Substitutions in a nanobody against the conjugative transfer protein TraW

The target was TraW, a conjugative transfer protein from Vibrio coralliirubri, and the sequence used may be only one domain of it. The binder was a nanobody, a single antibody domain that grips its target mainly through three loops.

Target sequence: MLVFFDARDARQRRFASEYQNAKPIKWVLTGGSPNQMATLLKARMYFAQQGFLTEKLNITHVPAIAYQEGTRWRIDEVNVSGLLPLAREP
Starting nanobody sequence: QVQLVESGGGLVQAGGSLRLSCAASGRSISTYTMAWFRQAPGKEREFVAAVGRSGYTLYADSVKGRFTISRDNAKNTVFLQMNSLKPEDTAVYYCAAGELPPYLRPEEDYAYWGQGTQVTVSS

Folding the sequences together gives this model.
Amino acid sequence: MLVFFDARDARQRRFASEYQNAKPIKWVLTGGSPNQMATLLKARMYFAQQGFLTEKLNITHVPAIAYQEGTRWRIDEVNVSGLLPLAREP
Amino acid sequence: QVQLVESGGGLVQAGGSLRLSCAASGRSISTYTMAWFRQAPGKEREFVAAVGRSGYTLYADSVKGRFTISRDNAKNTVFLQMNSLKPEDTAVYYCAAGELPPYLRPEEDYAYWGQGTQVTVSS
Repeated sequence: MLVFFDARDARQRRFASEYQNAKPIKWVLTGGSPNQMATLLKARMYFAQQGFLTEKLNITHVPAIAYQEGTRWRIDEVNVSGLLPLAREP
Repeated sequence: QVQLVESGGGLVQAGGSLRLSCAASGRSISTYTMAWFRQAPGKEREFVAAVGRSGYTLYADSVKGRFTISRDNAKNTVFLQMNSLKPEDTAVYYCAAGELPPYLRPEEDYAYWGQGTQVTVSS
């Protein structure tokens, strides 16, 4: 599955750090630094900086979870407004 | 194991409100993703809302803006505030818990389930 988020947003970083699980995730940044997030998530960061993938999938808000459901993609846009911000780099 | 018991269902007129509760026992829900699903007669069970450990949420499109999921880890309880109820919201509502859901919506990612509480919305 793909998880899209903006690493410049402290609440979106909190979401990403907590959504980690046993199933494989491809992390797609819409903004922010890939190096810091790669260290935090212990995973490779992919970019959607030119908006090509987000436009193709019609992703209008991030964070978003994109996964295959049968022959189509499902996009779930997650609300992070209630989260405590993740502290900046230690 | 965690056990989940729903309450707060009942009969309400369209436009009304209900607050469902899901009391957990056996273990703290603090590490679980919690969700509500519903099943209307003759239909498959469908996702309603989920709340992650830190409070991130996801809602089904049909309930966005009307329903609010919340959790109180100190009381080991999950809530569903349902406002602007419609007859289409009539269903048995189930509370569910998952330890490691890679997705929030699919029911197969939730290992623990309550027995359900009936919500009936009359026109």

Both chains were numbered sequentially from their first residue, so the nanobody numbers follow no antibody scheme. Every structure and every outcome below was computed by a structure prediction model, and none has been tested in the laboratory.

The target site combined a helix (F15, E18, Y19), strands (I65 to E69 and R74 to N79) and nearby loops (M1, N21 to K23, V80 to L83). It offered greasy and aromatic surface beside charged residues. Two binder loops met it. In the second loop, R53 and S54 hydrogen-bonded to the target's E18, Y56 lay among F15, Y19, V78 and L83, T57 paired backbone to backbone with N79, and L58 covered D76. In the third loop, the backbones of P102 and Y103 hydrogen-bonded to Y19, Y103 also lay against M1 and Y67, and R105 formed a salt bridge with D76 despite the like charge of R74 nearby.

Each trial changed three binder residues at once in the parent sequence, the best design so far. The outcome therefore belongs to the set, not to any one substitution.

The first trial combined R to P at position 53 in the second loop with P to V at 101 and P to R at 106 in the third. R53 had hydrogen-bonded to the backbone of the target's E18, P101 had lightly met Y19 and N21, and P106 had grazed Y67. The set outperformed the parent sequence in silico, and all three substitutions were carried forward. P53 made no steady contact, V101 kept its light touch, and R106 brushed Y67 and Q68. The contacts do not explain the gain, since a hydrogen bond was lost.

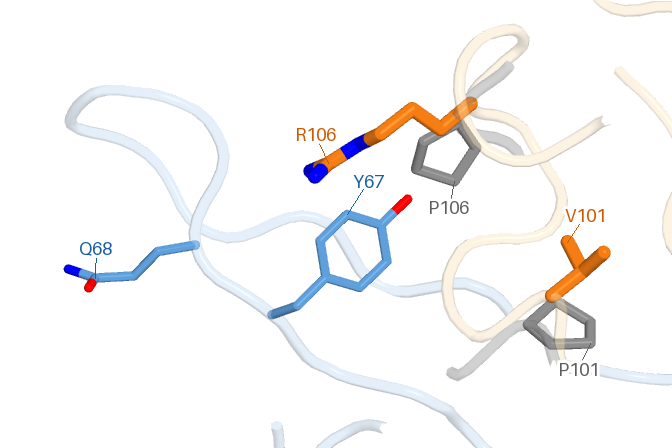
P101V and P106R near the target's Y67 and Q68, with the old side chains in gray, the new ones in orange and the target's residues in blue. Here and below, any dashes link polar atoms that lie close in one sampled model; the text follows the consensus of the predictions, so the two can differ.

The next trial stayed in the second loop: S to A at position 54, Y to L at 56 and T to Y at 57. S54 had hydrogen-bonded to the target's E18 and touched L83, Y56 had lain against F15, Y19 and V78, and T57 had paired with N79 through its backbone. A large predicted loss followed, and the parent sequence stood. Y57 kept the backbone pairing, but A54 lost the hydrogen bond, and L56 met F15, V78 and V80 without Y19. Leucine has no aromatic ring to set against Y19, which may have contributed.

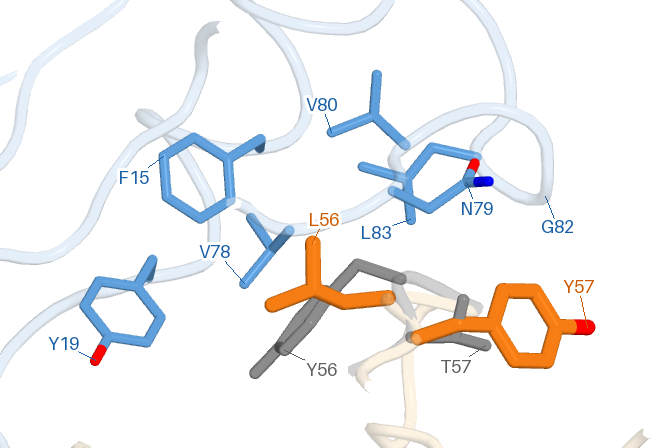
Y56L and T57Y beside the target's F15, Y19, V78 and N79.

Another trial paired Y to F at position 56 with L to T at 100 and A to L at 111, both in the third loop. Y56 had the contacts just described, L100 had rested on the target's N21, and A111 had touched nothing steadily. The prediction put the variant roughly level with the parent sequence, which was kept. F56 sat against F15 and L83, T100 stayed on N21, and L111 remained out of contact. Phenylalanine retains the aromatic ring, a likely reason the change was tolerated here.

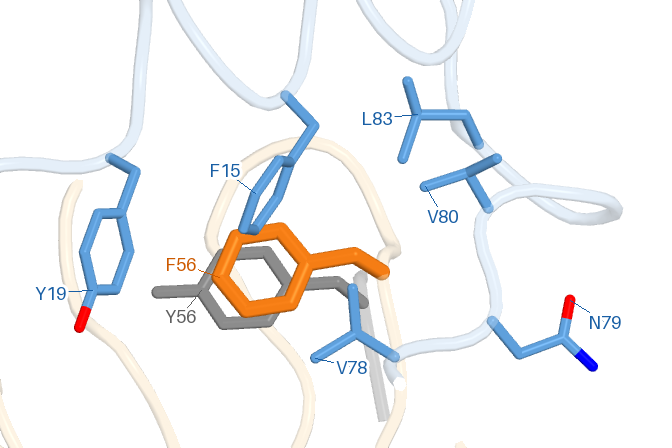
Y56F among the target's F15, Y19, V78 and L83.

Then came L to H at position 58, P to Y at 102 and Y to V at 103. L58 had covered the target's D76, P102 had joined its backbone to Y19 and leaned on K23, and Y103 had touched M1, K23 and Y67. The variant was predicted to bind far more weakly, so nothing was carried forward. The model could not place it with confidence, leaving no new contacts to interpret. Valine is smaller than tyrosine and lacks its ring, so lost cover over M1 and Y67 may have played a part.

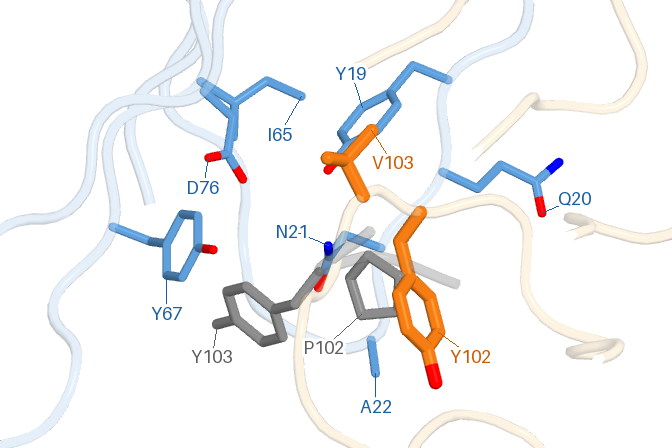
P102Y and Y103V near the target's Y19, N21 and Y67.

At positions 100, 103 and 106 of the third loop, L became Y, Y became P and R became I. L100 had rested on the target's N21, Y103 on M1, K23 and Y67, while R106 had only grazed Y67 and Q68. No clear difference was predicted, and the parent sequence was retained. Y100 stayed on N21, P103 still met M1 and Y67 but not K23, and I106 settled against Y67. The new greasy contact from I106 may have offset what Y103 gave up.

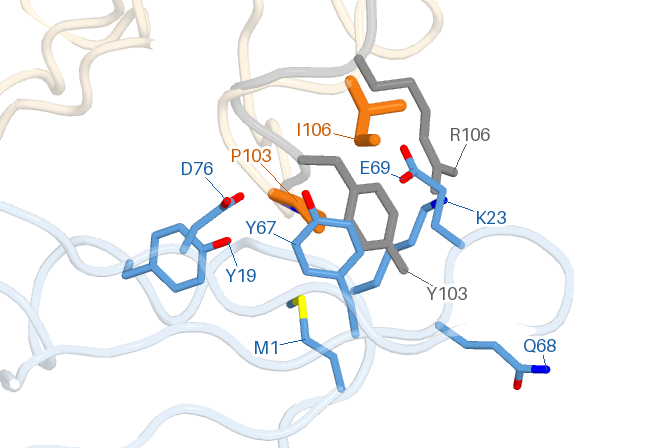
Y103P and R106I near the target's M1, K23, Y67 and Q68.

One substitution in the following trial fell in the first loop, T to R at position 31; the others were T to I at 57 and L to V at 100. T31 had made no steady contact, T57 had paired with the target's N79 through its backbone, and L100 had rested on N21. This set came out ahead in the prediction, and R31, I57 and V100 joined the parent sequence. I57 kept the backbone pairing, R31 still touched nothing steadily, and V100 made only slight contact with A22. These contacts do not account for the gain.

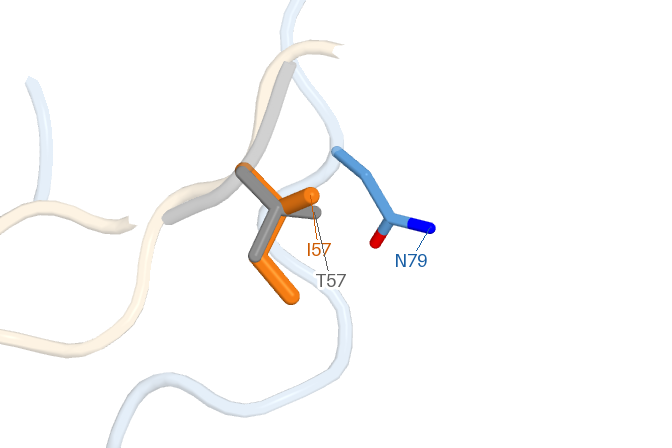
T57I beside the target's N79.

The next substitutions were G to R at position 55, Y to V at 56 and R to S at 105. G55 had lightly met the target's N79 and L83, Y56 had lain against F15, Y19 and V78, and R105 had bridged to D76 while resting on D76 and R74. The variant fell far behind in the prediction and was dropped, with no reliable placement. Serine carries no charge, so it could not have replaced the salt bridge to D76.

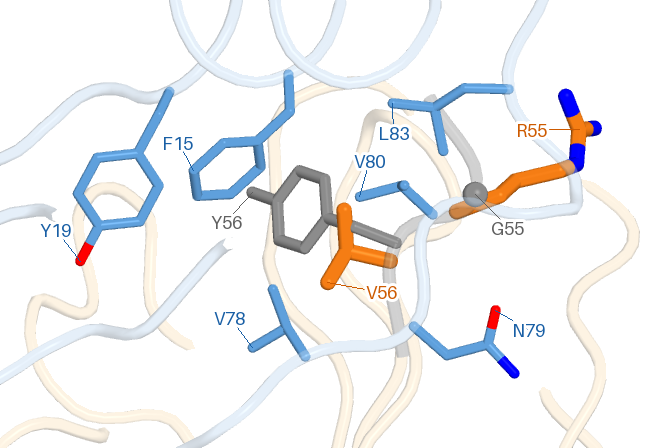
G55R and Y56V near the target's F15, Y19, V78, N79 and L83.

G to W at position 55 was then combined with I to L at 57 and L to N at 58. G55 had brushed the target's N79 and L83, I57 had paired with N79 through its backbone, and L58 had covered D76. The result was a large predicted loss, the parent sequence was unchanged, and the pose was too uncertain to read. Tryptophan is far bulkier than glycine, so crowding at position 55 is one plausible cause.

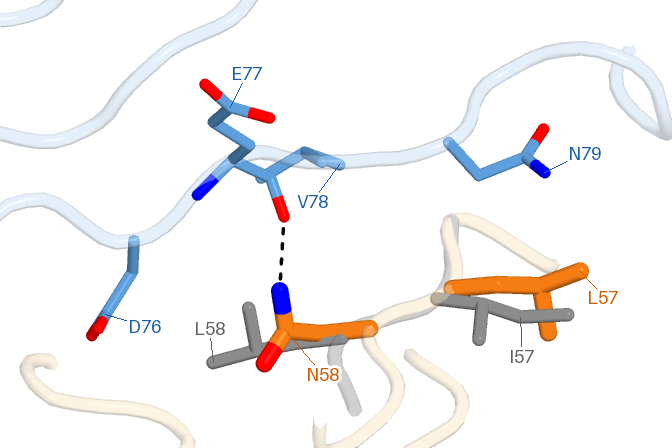
I57L and L58N beside the target's D76, V78 and N79.

Three second-loop positions changed next: S to N at 54, Y to E at 56 and L to T at 58. S54 had hydrogen-bonded to the target's E18 and touched L83, Y56 had lain against F15, Y19 and V78, and L58 had covered D76. The variant strongly underperformed in silico and was set aside, again without a trustworthy pose. Glutamate would bring negative charge to a largely greasy patch, which probably hurt.

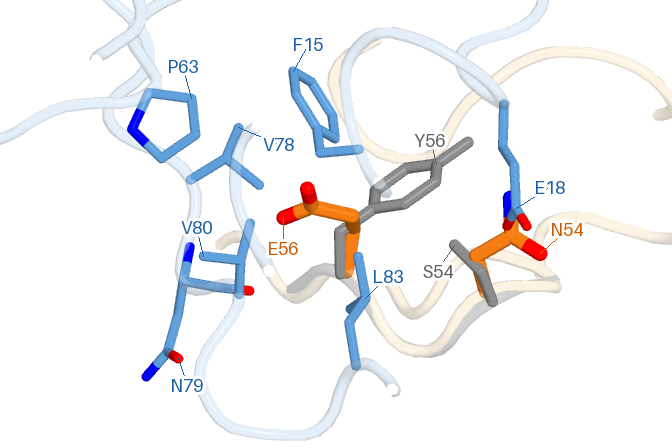
S54N and Y56E, laid onto the earlier design's pose, near the target's F15, E18, V78 and L83.

A more conservative-looking set followed: Y to L at position 56, I to V at 57 and R to K at 105. Y56 had sat on the target's F15, Y19 and V78, I57 had paired with N79, and R105 had bridged to D76. Binding was nevertheless predicted to be much weaker, and the parent sequence stayed. No confident contacts emerged. Lysine keeps the positive charge, so charge alone does not explain the loss; the missing ring at 56 may have mattered.

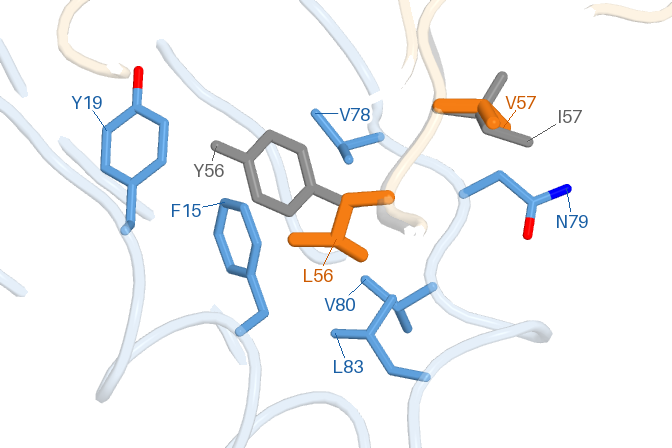
Y56L and I57V, laid onto the earlier design's pose, near the target's F15, Y19, V78 and N79.

Next, S became H at position 54, G became M at 55 and P became V at 102. S54 had hydrogen-bonded to the target's E18 and touched L83, G55 had skimmed N79 and L83, and P102 had joined its backbone to Y19 while resting on N21. The variant came out far behind in the prediction and was not kept. Yet H54 still hydrogen-bonded to E18, M55 lightly met N79, G82 and L83, and V102 kept its backbone bond while touching N21, A22 and K23. The contacts do not explain so large a loss.

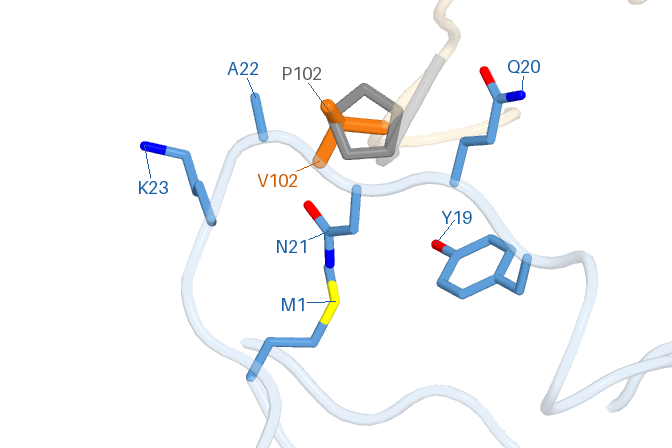
P102V near the target's Y19, N21, A22 and K23.

I to L at position 57, P to V at 102 and Y to W at 103 were tried together. I57 had paired with the target's N79, P102 had bonded to Y19 through its backbone, and Y103 had rested on M1, K23 and Y67. Another large predicted loss resulted, so the parent sequence remained. The placement was unreliable. Tryptophan is aromatic but larger than tyrosine, so size may have been the difficulty at 103.

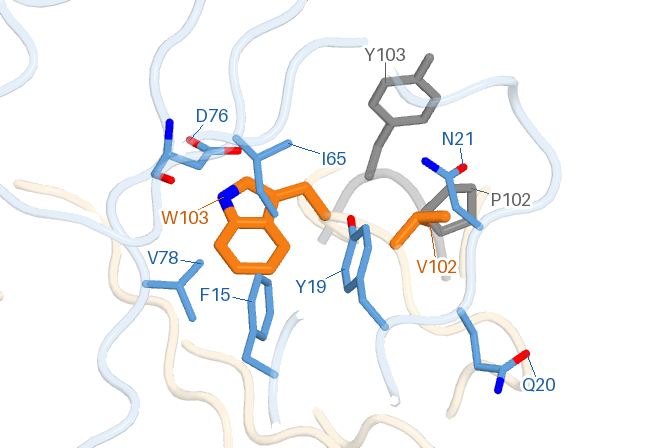
P102V and Y103W, laid onto the earlier design's pose, near the target's Y19, N21 and I65.

Y to F at position 56 returned, now with I to T at 57 and Y to G at 103. The old residues had met the target's F15, Y19 and V78 (Y56), N79 (I57, by backbone), and M1, K23 and Y67 (Y103). The variant was predicted to bind much more weakly and was rejected. F56 kept F15 and V78, and T57 kept its backbone pairing, but G103 only skimmed M1, and R106 came near the like-charged K23. Glycine has no side chain to cover Y67, a likely contributor.

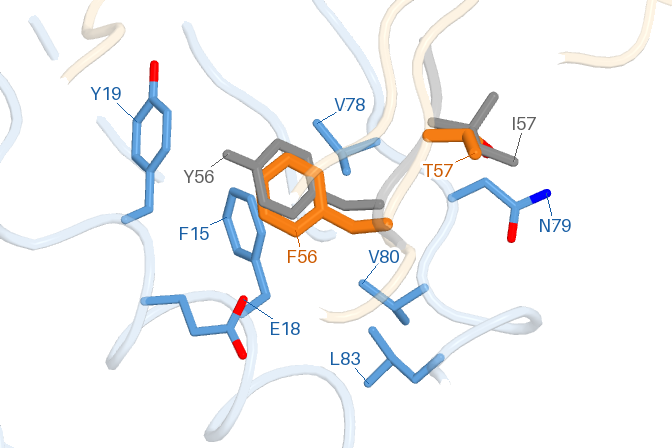
Y56F and I57T among the target's F15, Y19, V78 and N79.

The following trial made I to E at position 57, P to G at 102 and L to R at 104. I57 had paired with the target's N79, P102 had bonded to Y19 through its backbone, and L104 had lightly met I65 and V78. It underperformed by a wide margin in silico, leaving the parent sequence in place and no dependable pose. Arginine at 104 would put charge beside greasy I65 and V78, a plausible source of trouble.

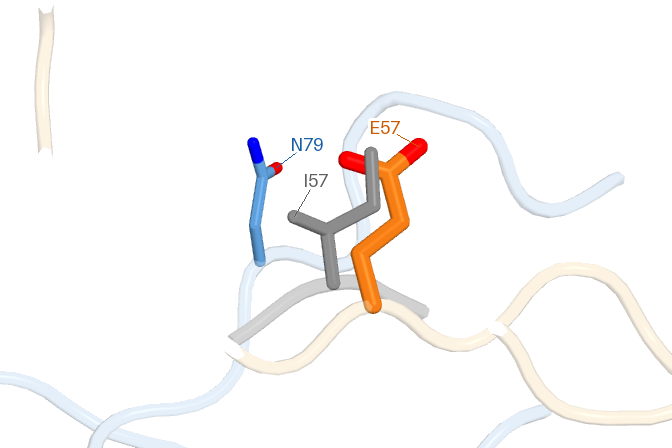
I57E beside the target's N79.

S to G at position 54 was joined by E to P at 107 and D to S at 109 in the third loop. S54 had hydrogen-bonded to the target's E18 and touched L83, while E107 and D109 had made no steady contact. The set was predicted to bind more tightly, and G54, P107 and S109 entered the parent sequence. G54 bonded to E18 through its own backbone, and Y56 gained L83 but gave up Y19. P107 and S109 remained out of contact. Nothing in these contacts clearly explains the gain.

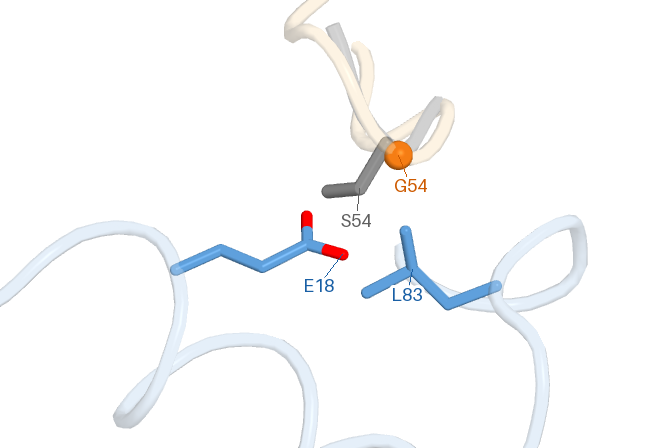
S54G near the target's E18 and L83.

Another trial put P to R at position 53, restoring the starting residue, alongside L to D at 58 and R to K at 105. P53 had made no steady contact, L58 had covered the target's D76, and R105 had bridged to D76 and rested on R74. The variant lagged far behind in the prediction, and the parent sequence held. No pose could be trusted. Aspartate at 58 would set negative charge near the target's own D76, so repulsion is a reasonable suspect.

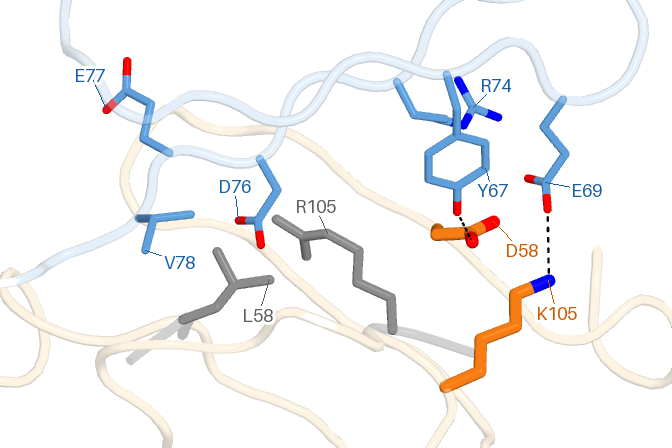
L58D and R105K near the target's R74, D76 and V78.

That was the last trial. The best design was the parent sequence carrying R31, P53, G54, I57, V100, V101, R106, P107 and S109, with a large predicted gain over the start.

Best nanobody sequence: QVQLVESGGGLVQAGGSLRLSCAASGRSISRYTMAWFRQAPGKEREFVAAVGPGGYILYADSVKGRFTISRDNAKNTVFLQMNSLKPEDTAVYYCAAGEVVPYLRRPESYAYWGQGTQVTVSS

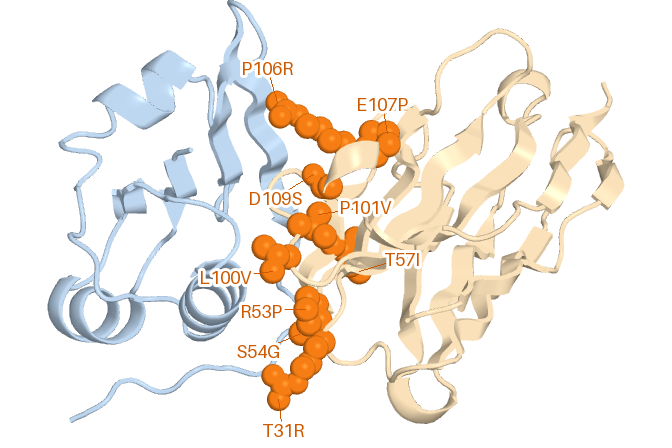
The whole final complex, with the target in pale blue, the nanobody in pale orange and the side chains that differ from the start as orange spheres.

In its predicted interface, G54 bonded to the target's E18 and I57 to N79 through their backbones. Y56 lay on F15 and L83, L58 on D76, V100 on N21 and A22, and Y103 on M1, K23 and Y67. P102 bonded to Y19 through its backbone and touched K23, R105 bridged to D76, and R106 now bridged to E69.

For this target, the predictions favored an aromatic residue at binder position 56, over F15 and its greasy neighbors. Phenylalanine was tolerated in one set but not in another, while leucine, valine and glutamate appeared only in large losses. They also favored leucine at 58, where histidine, asparagine, threonine and aspartate all came with large losses, and arginine at 105, where neither serine nor lysine kept pace. Proline at 102 was best left alone: tyrosine, valine and glycine all featured in losing sets. Tyrosine served well at 103, and although proline passed in one set, valine, tryptophan and glycine did not.

Position 57 paired with N79 through its backbone whether it held threonine, tyrosine or isoleucine, so that bond alone did not decide the outcome; isoleucine belonged to a winning set. Position 54 worked with glycine, suggesting that a side-chain bond to E18 was dispensable. Glycine at 55 looked worth keeping, since arginine, tryptophan and methionine all accompanied large losses. Position 100 was more forgiving, accepting threonine, tyrosine and valine. The predictions thus advise against bulk at 55, charge at 56 or 58, and loss of the arginine at 105. Because substitutions always came in threes, each of these lessons is a lead to test singly, not a settled rule.